Client: What surface does this minibinder cover on the low molecular weight phosphatase family protein from Actinacidiphila glaucinigra?

The target: MAPKVSPDVLFVCTENSGRPQPAAALLRRETAGTVRVHSSGTLPATWIDHVALRLLDELELSPDDEFPKPLTREVVRAADIVITLGCGDACPVLSGRRYYDWHLPDLKGMGIESARAVREALAQRVARLAAVMR

The 93-residue starting binder: MSEEILKLLEELLKFLGEQRGNILEDDRKEALEILNELGDDPEVKEELKELKSVLKNMKPGPKSDPEKQKTMAEIHRIVNKIFLKYYKKKEKQ

Computed backbone of the complex, before any changes:
Amino acid sequence: MAPKVSPDVLFVCTENSGRPQPAAALLRRETAGTVRVHSSGTLPATWIDHVALRLLDELELSPDDEFPKPLTREVVRAADIVITLGCGDACPVLSGRRYYDWHLPDLKGMGIESARAVREALAQRVARLAAVMR
Amino acid sequence: MSEEILKLLEELLKFLGEQRGNILEDDRKEALEILNELGDDPEVKEELKELKSVLKNMKPGPKSDPEKQKTMAEIHRIVNKIFLKYYKKKEKQ
Repeated sequence: MAPKVSPDVLFVCTENSGRPQPAAALLRRETAGTVRVHSSGTLPATWIDHVALRLLDELELSPDDEFPKPLTREVVRAADIVITLGCGDACPVLSGRRYYDWHLPDLKGMGIESARAVREALAQRVARLAAVMR
Repeated sequence: MSEEILKLLEELLKFLGEQRGNILEDDRKEALEILNELGDDPEVKEELKELKSVLKNMKPGPKSDPEKQKTMAEIHRIVNKIFLKYYKKKEKQ
């Protein structure tokens, strides 16, 4: 019988418009779509940051069905793994979940070369996460 | 592609995001009116046509409804394509 655990992974930041978007797309690609990936913001923006869209387009990726959505306790409760990207203590901590905090710069206002470096750092963390989830 | 298209799409997303709890029939009508203020643009003609179709087919009801969430995702997906085209063109001067 094949392994059937397919965790729910939640990326959280303040606006849910920048770093979570390439993180989510990269994780979906790394796991070949077998992981359910979500994102939320403690104070969600209205649209995805243009730099984040640009970073994804360069890799021929897209946000898919993601858009900035509010963080709720229900979303946290549904997640097996929660990854915070600079929202600090604003994310509720519930028992039975695994929490990681990825310290990476905000993409807002960032030039494209610096943004590519953040994408590379995200890709490295995503690869490690995908390996742990096997 | 003009900056006015970008601003009207931002206005559309703000309007849809500000509706709390339920999408009403009048909200759908106002969203379409915002979108209809856009002139034709050959670079994003298909995206605008698709966006109008999604809005025309949007039904009233709770925003928490999975169908409404899927509709919101479709709207954002289309708008993201337009934003990306705009910024890539702006980059080329």

Consultant: It covers a target helix bearing H50, L53, R54 and D57, and the flanking loops, which present aromatic W47 and F67 and acidic D64 and D65. The binder's first helix meets the tryptophan's loop, while its fourth spans the patch. However believable, all structures and binding effects here are computed, not measured.

Client: What does G17K/R77K do? Binder G17 has no stable partner, and R77 forms a salt bridge with target D65.

Consultant: The mutant ranks better than the start and becomes the current lead, with both substitutions kept. K17 hydrogen-bonds to the backbone of target P44 and A45 and rests against T46. K77 keeps the bridge and lies along target D64 and D65. A flexible, positive side chain plausibly suits either loop, but this comparison cannot divide the credit.

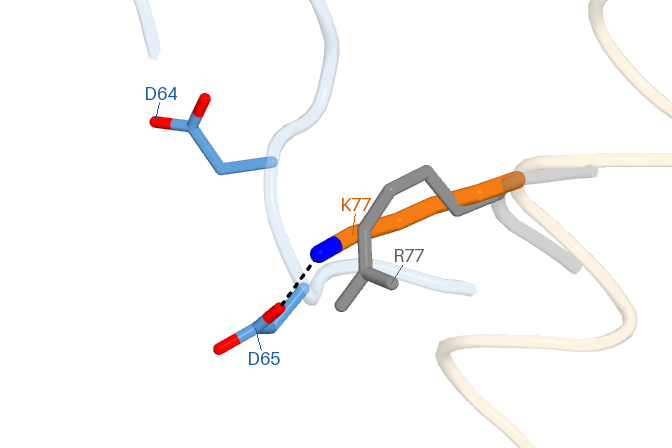
R77K beside target D64 and D65, with the old side chain gray, the new one orange and target residues blue. In every panel, a dashed line is a polar contact in that particular model; some don't hold up in repeat predictions, and the text doesn't count them.

Client: And K7E/K14R/N80G? K7 has no lasting contact, K14 lies against target T46 and W47, and N80 meets target L53.

Consultant: Predicted affinity falls relative to the current lead. E7 stays unengaged and R14 keeps lysine's partners, but G80 hardly reaches target L53, and binder K77 loses its bridge. Glycine may remove useful packing and loosen the helix, though its effect is not isolated.

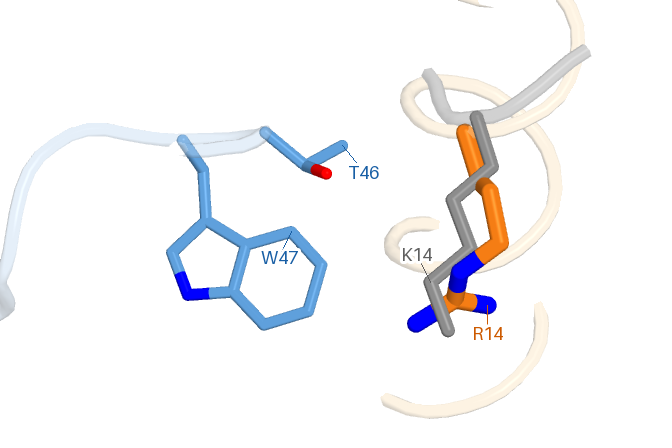
K14R beside target T46 and W47.

Client: What about K17G/R20Q? K17 contacts target P44, A45 and T46, while R20 has no regular partner.

Consultant: The ranking is essentially unchanged, so the current lead stays. Neither new residue engages the target. The contacts of K17 therefore seem dispensable, which points to R77K as the likelier source of the earlier gain, unless R20Q compensates here.

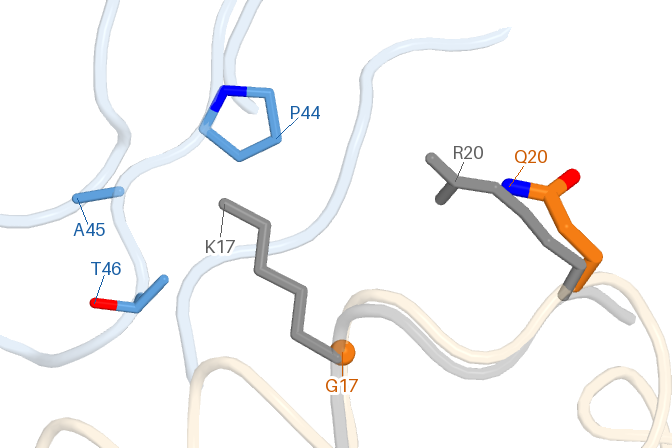
K17G and R20Q, with target P44, A45 and T46.

Client: How does K17E/H76F/F83Y fare? K17 holds that same loop, H76 touches target F67, and F83 touches target W47.

Consultant: It ranks far worse, and no reliable binding arrangement emerges to explain why. Glutamate may be unwelcome near backbone carbonyls, or the altered rings may fit poorly.

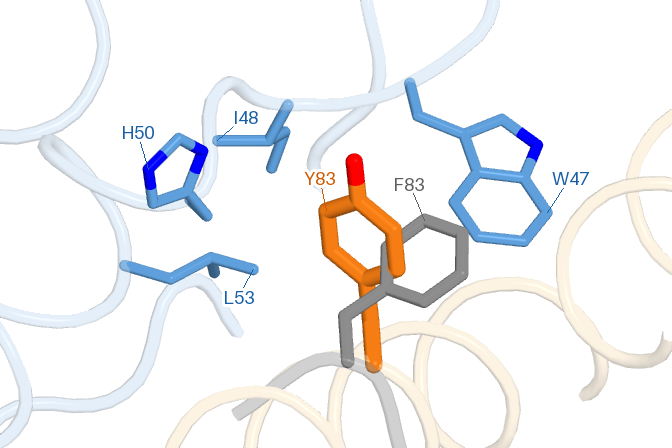
F83Y among target W47, I48, H50 and L53.

Client: Take Q69R/E91L. Q69 only grazes target F67 and K69, and E91 forms a salt bridge with target R54.

Consultant: This is computed to be strongly unfavorable. R69 pairs with target E74, while L91 loses the bridge and just brushes target D57. The binder shifts, pulling its L13 and K14 off target W47. Trading one charge pair for another may draw it out of register.

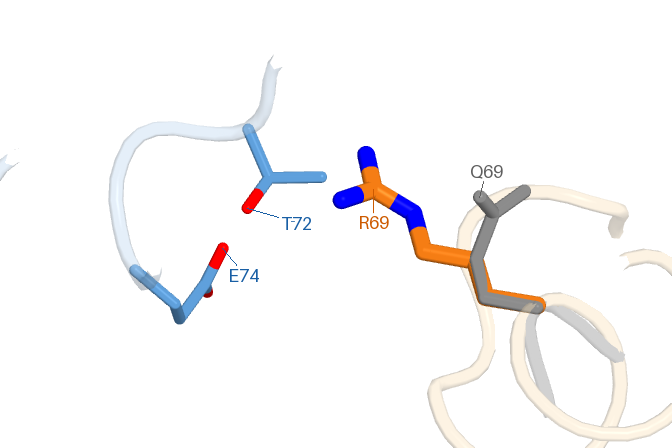
Q69R near target T72 and E74, with the old binder overlaid on the new pose.

Client: What of K77H/L84R? K77 sits against target D64 and D65, and L84 against target L53 and D57.

Consultant: Predicted affinity falls sharply, and the binder's placement becomes uncertain. Mostly neutral histidine is probably a poorer partner for the aspartates, and arginine puts a charge where leucine meets leucine.

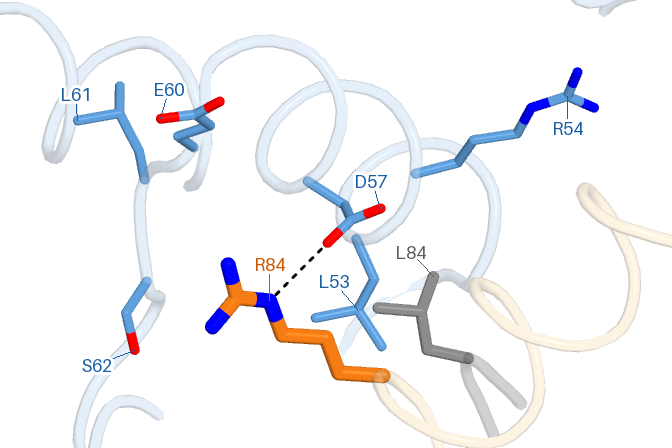
L84R with target L53, R54, D57, E60, L61 and S62.

Client: And A73Y/K88Y? A73 nestles against target D65 and F67, while K88 bridges to target D57.

Consultant: The mutant ranks much worse, without a dependable model of the complex. Tyrosine cannot replace the charge at 88 and may be too bulky at 73, so either could be responsible.

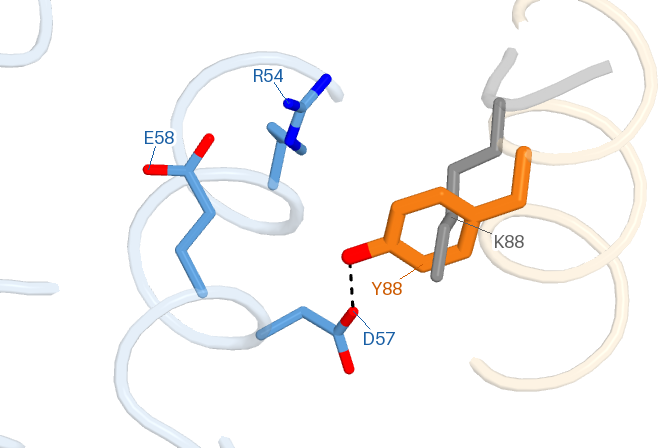
K88Y beside target R54, D57 and E58.

Client: Suppose K17Y/K88P, replacing the lysines that reach the target's P44 to T46 stretch and its D57, respectively.

Consultant: That is computed to be very unfavorable. Y17 finds no stable partner. P88 makes a backbone hydrogen bond to target R54, but the salt bridges from binder positions 88 and 91 are gone. Since K17 seems dispensable, I suspect those losses and proline's tendency to distort helices.

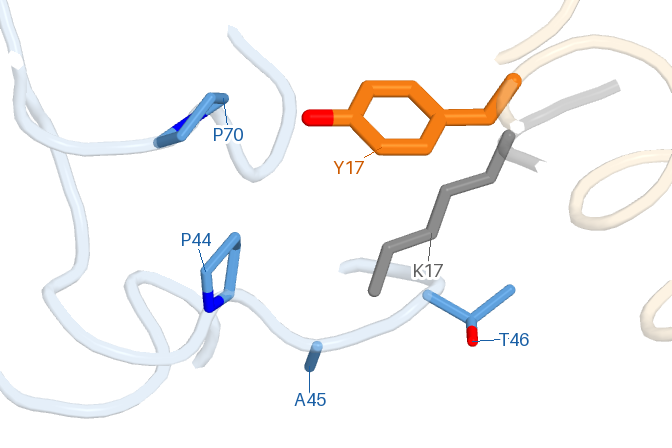
K17Y with target P44, A45, T46 and P70.

Client: What happens with M72A/A73Y/K77R? M72 and A73 both touch target F67, A73 also meets target D65, and K77 bridges to that aspartate.

Consultant: There is a large fall in predicted affinity. A72 loses contact, Y73 lies against target D65, F67 and K69, and R77 stays by the aspartates without a bridge. Binder N80 leaves target L53 for the acidic loop. Less bulk at 72 and more at 73 may tilt the helix.

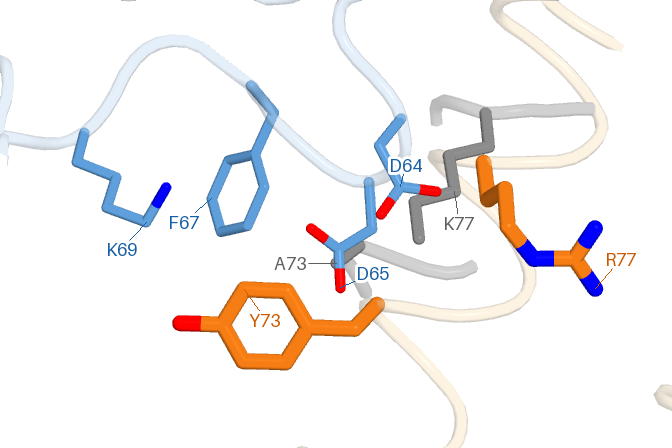
A73Y and K77R with target D64, D65, F67 and K69.

Client: How about K14G/K17M/H76N? K14 covers target T46 and W47, K17 bonds to the neighboring backbone, and H76 meets target F67.

Consultant: It ranks far worse than the current lead. G14 retains only a glancing contact with target T46, while M17 and N76 both touch target F67. Losing lysine's long chain beside the tryptophan is one plausible cost, and losing histidine's ring is another.

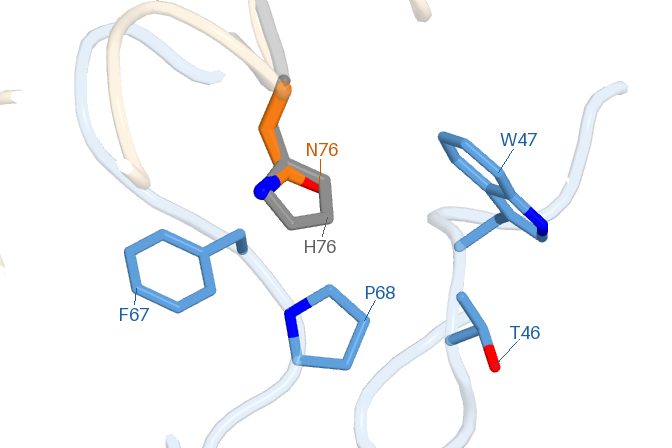
H76N with target T46, W47, F67 and P68.

Client: And A73T/E91Q? A73 adjoins target D65 and F67, and E91 pairs with target R54.

Consultant: The pair is computed to be unfavorable. T73 contacts target F67 and K69, and neutral Q91 makes no bridge. The binder slides, so its L6 meets target W47 in place of its L13 and K14. This resembles Q69R/E91L, suggesting that E91 helps set the binder's position.

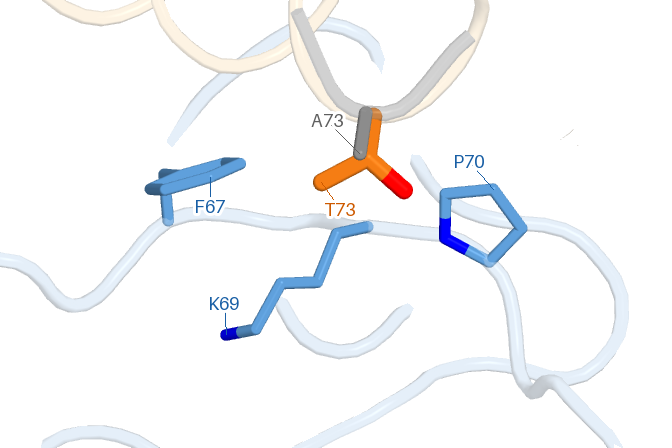
A73T near target F67, K69 and P70, with the old binder overlaid on the new pose.

Client: What does H76Y/N80W give? H76 leans on target F67, and N80 on target L53.

Consultant: A far worse ranking, with no trustworthy pose. Both side chains grow in the middle of the binding face, so crowding is a reasonable guess.

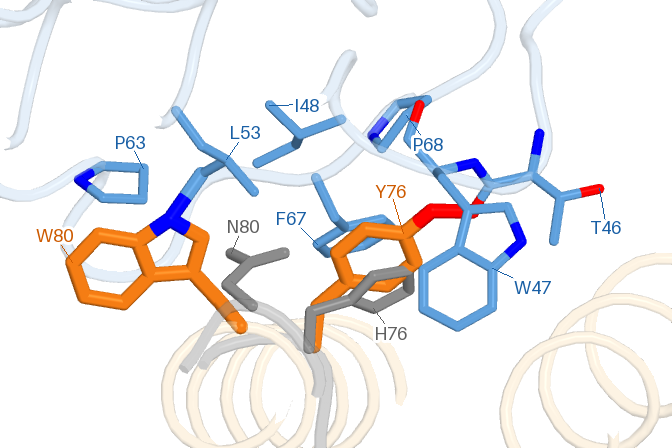
H76Y and N80W among target T46, W47, I48, L53, P63, F67 and P68.

Client: Consider L13F/K77Y. L13 touches target W47, and K77 supplies the bridge to target D65.

Consultant: Here predicted affinity falls. F13 still reaches target W47, but binder E10 and K14 lose it, and Y77 merely skims target D64. The larger ring at 13 may displace its neighbors, adding to the loss of charge at 77.

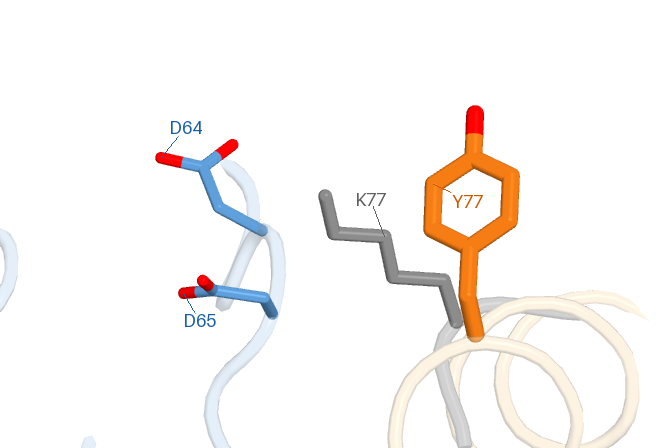
K77Y beside target D64 and D65.

Client: And L13I/E91R, with L13 starting on target W47 and E91 bridged to target R54?

Consultant: This mutant ranks worse. I13 moves to target T46, R91 pairs with target D57, and the shifted binder again brings its L6 onto target W47. The replacement bridge apparently fails to preserve the original register, though isoleucine's branching could also contribute.

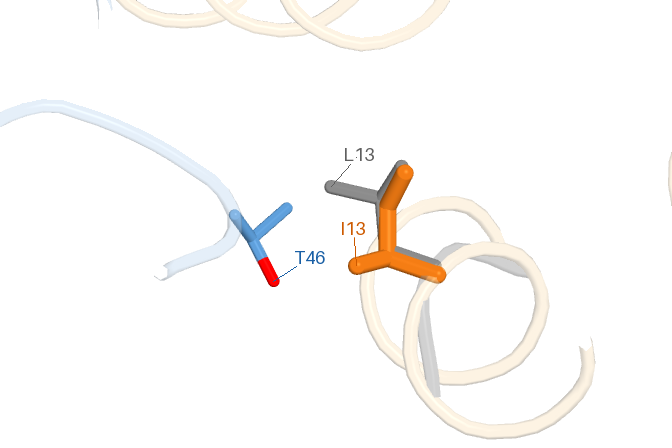
L13I near target T46, with the old binder overlaid on the new pose.

Client: What about Q69W/K77N/L84H? Q69 lightly brushes target F67 and K69, K77 meets the target's aspartate pair, and L84 rests on target L53 and D57.

Consultant: It is computed to be highly unfavorable, and the binder has no well-defined placement. As with K77H/L84R, a positive charge and a hydrophobic side chain disappear together, which may explain it.

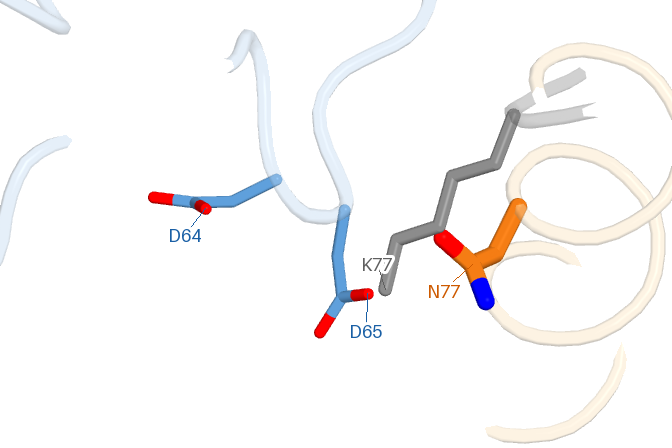
K77N beside target D64 and D65.

Client: How does A73I/H76R/Y87Q compare? A73 and H76 share target F67, and Y87 lies against target H50.

Consultant: Predicted affinity falls steeply. In a shifted pose, I73 scarcely reaches target D64, R76 turns to target W47, and Q87 meets target H50 and R54. The larger residues at 73 and 76 both leave the phenylalanine, perhaps because they no longer fit around it.

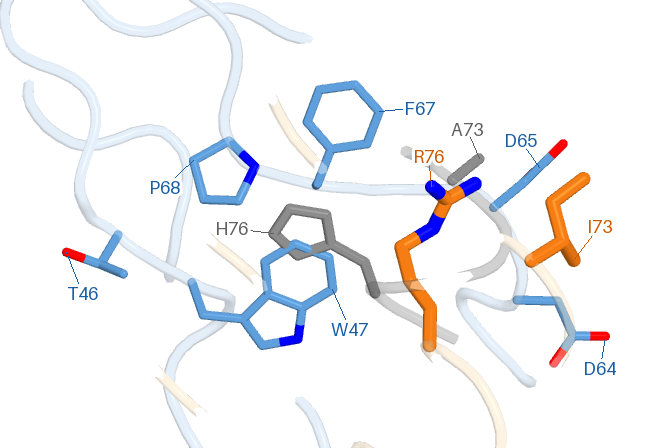
H76R and A73I with target T46, W47, D64, D65, F67 and P68.

Client: And K14R/K77R/L84E? K14 contacts target T46 and W47, K77 target D64 and D65, and L84 target L53 and D57.

Consultant: It ranks much worse and yields no convincing complex. Both arginines preserve charge, so my main suspect is glutamate facing a leucine and a like-charged aspartate, although nothing isolates it.

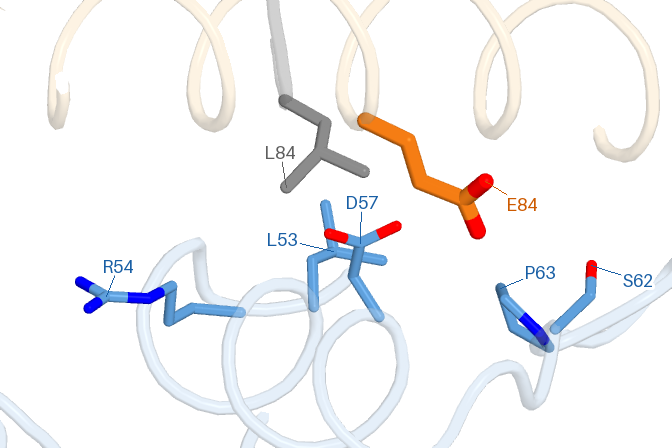
L84E with target L53, R54, D57, S62 and P63.

Client: What comes of E10K/L38I/M72F? E10 lies against target W47, L38 is in a loop without lasting target contact, and M72 touches target F67.

Consultant: Predicted affinity rises, and all three substitutions enter the current lead. K10 and F72 keep the same partners, and I38 remains unengaged, so the contacts alone do not explain the gain. Lysine may suit tryptophan's electron-rich ring better than glutamate does, and phenylalanine may offer better ring-to-ring packing.

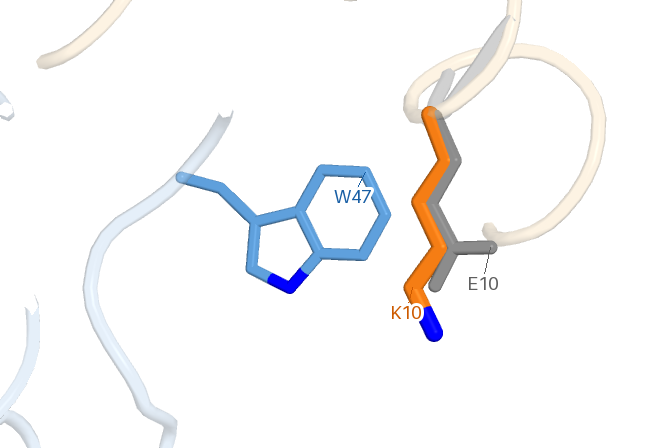
E10K beside target W47.

Client: From there, what does K10E/F72M do? K10 rests on target W47, and F72 on target F67.

Consultant: It ranks worse, so the current lead stands. E10 and M72 touch the same target rings. Because I38 is retained, the benefit appears to come from K10, F72 or both.

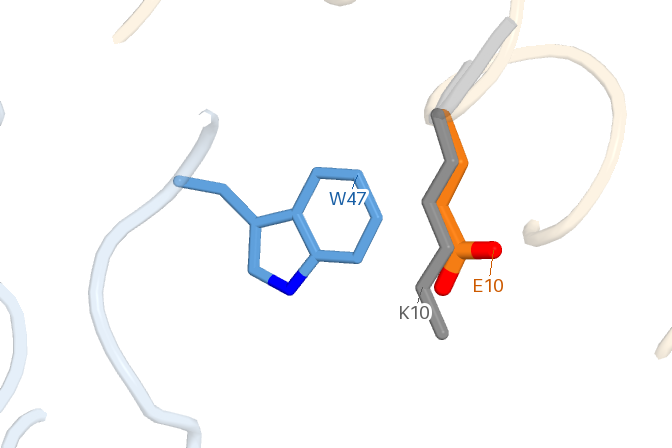
K10E beside target W47.

Client: Which design is best overall?

Consultant: The one carrying E10K/G17K/L38I/M72F/R77K, which ranks better than the start and has a confidently predicted interface.

Its sequence: MSEEILKLLKELLKFLKEQRGNILEDDRKEALEILNEIGDDPEVKEELKELKSVLKNMKPGPKSDPEKQKTFAEIHKIVNKIFLKYYKKKEKQ

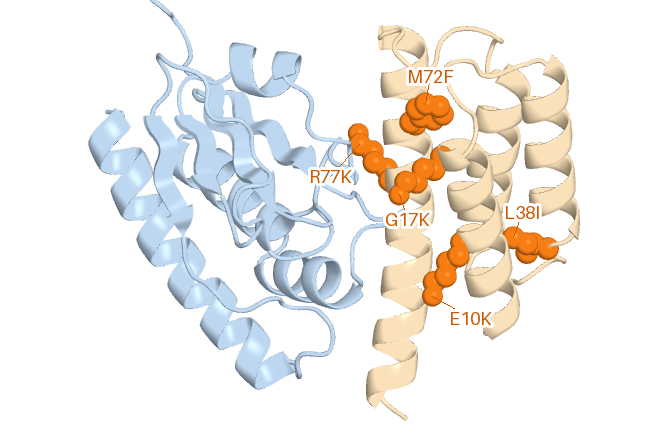
The final complex, with the target pale blue, the binder pale orange and side chains that differ from the start as orange spheres.

Client: So what does this target want from a binder?

Consultant: The predictions favor covering both aromatic residues. Binder K10, L13, K14 and F83 surround target W47 with long or hydrophobic side chains, while F72, a small A73 and H76 fit around target F67. Modestly sized N80 and nonpolar L84 meet target L53, and the ring of Y87 meets target H50.

They also favor matched charges along the fourth helix: K77 for target D65, K88 for target D57 and E91 for target R54. The hydrogen bonds from binder K17 seem optional.

They disfavor extra bulk at binder positions 73, 76 and 80, polar or charged residues at 84, glycine at 14 or 80, proline at 88, and loss of those salt bridges. Since the substitutions come in groups, each of these preferences remains an inference.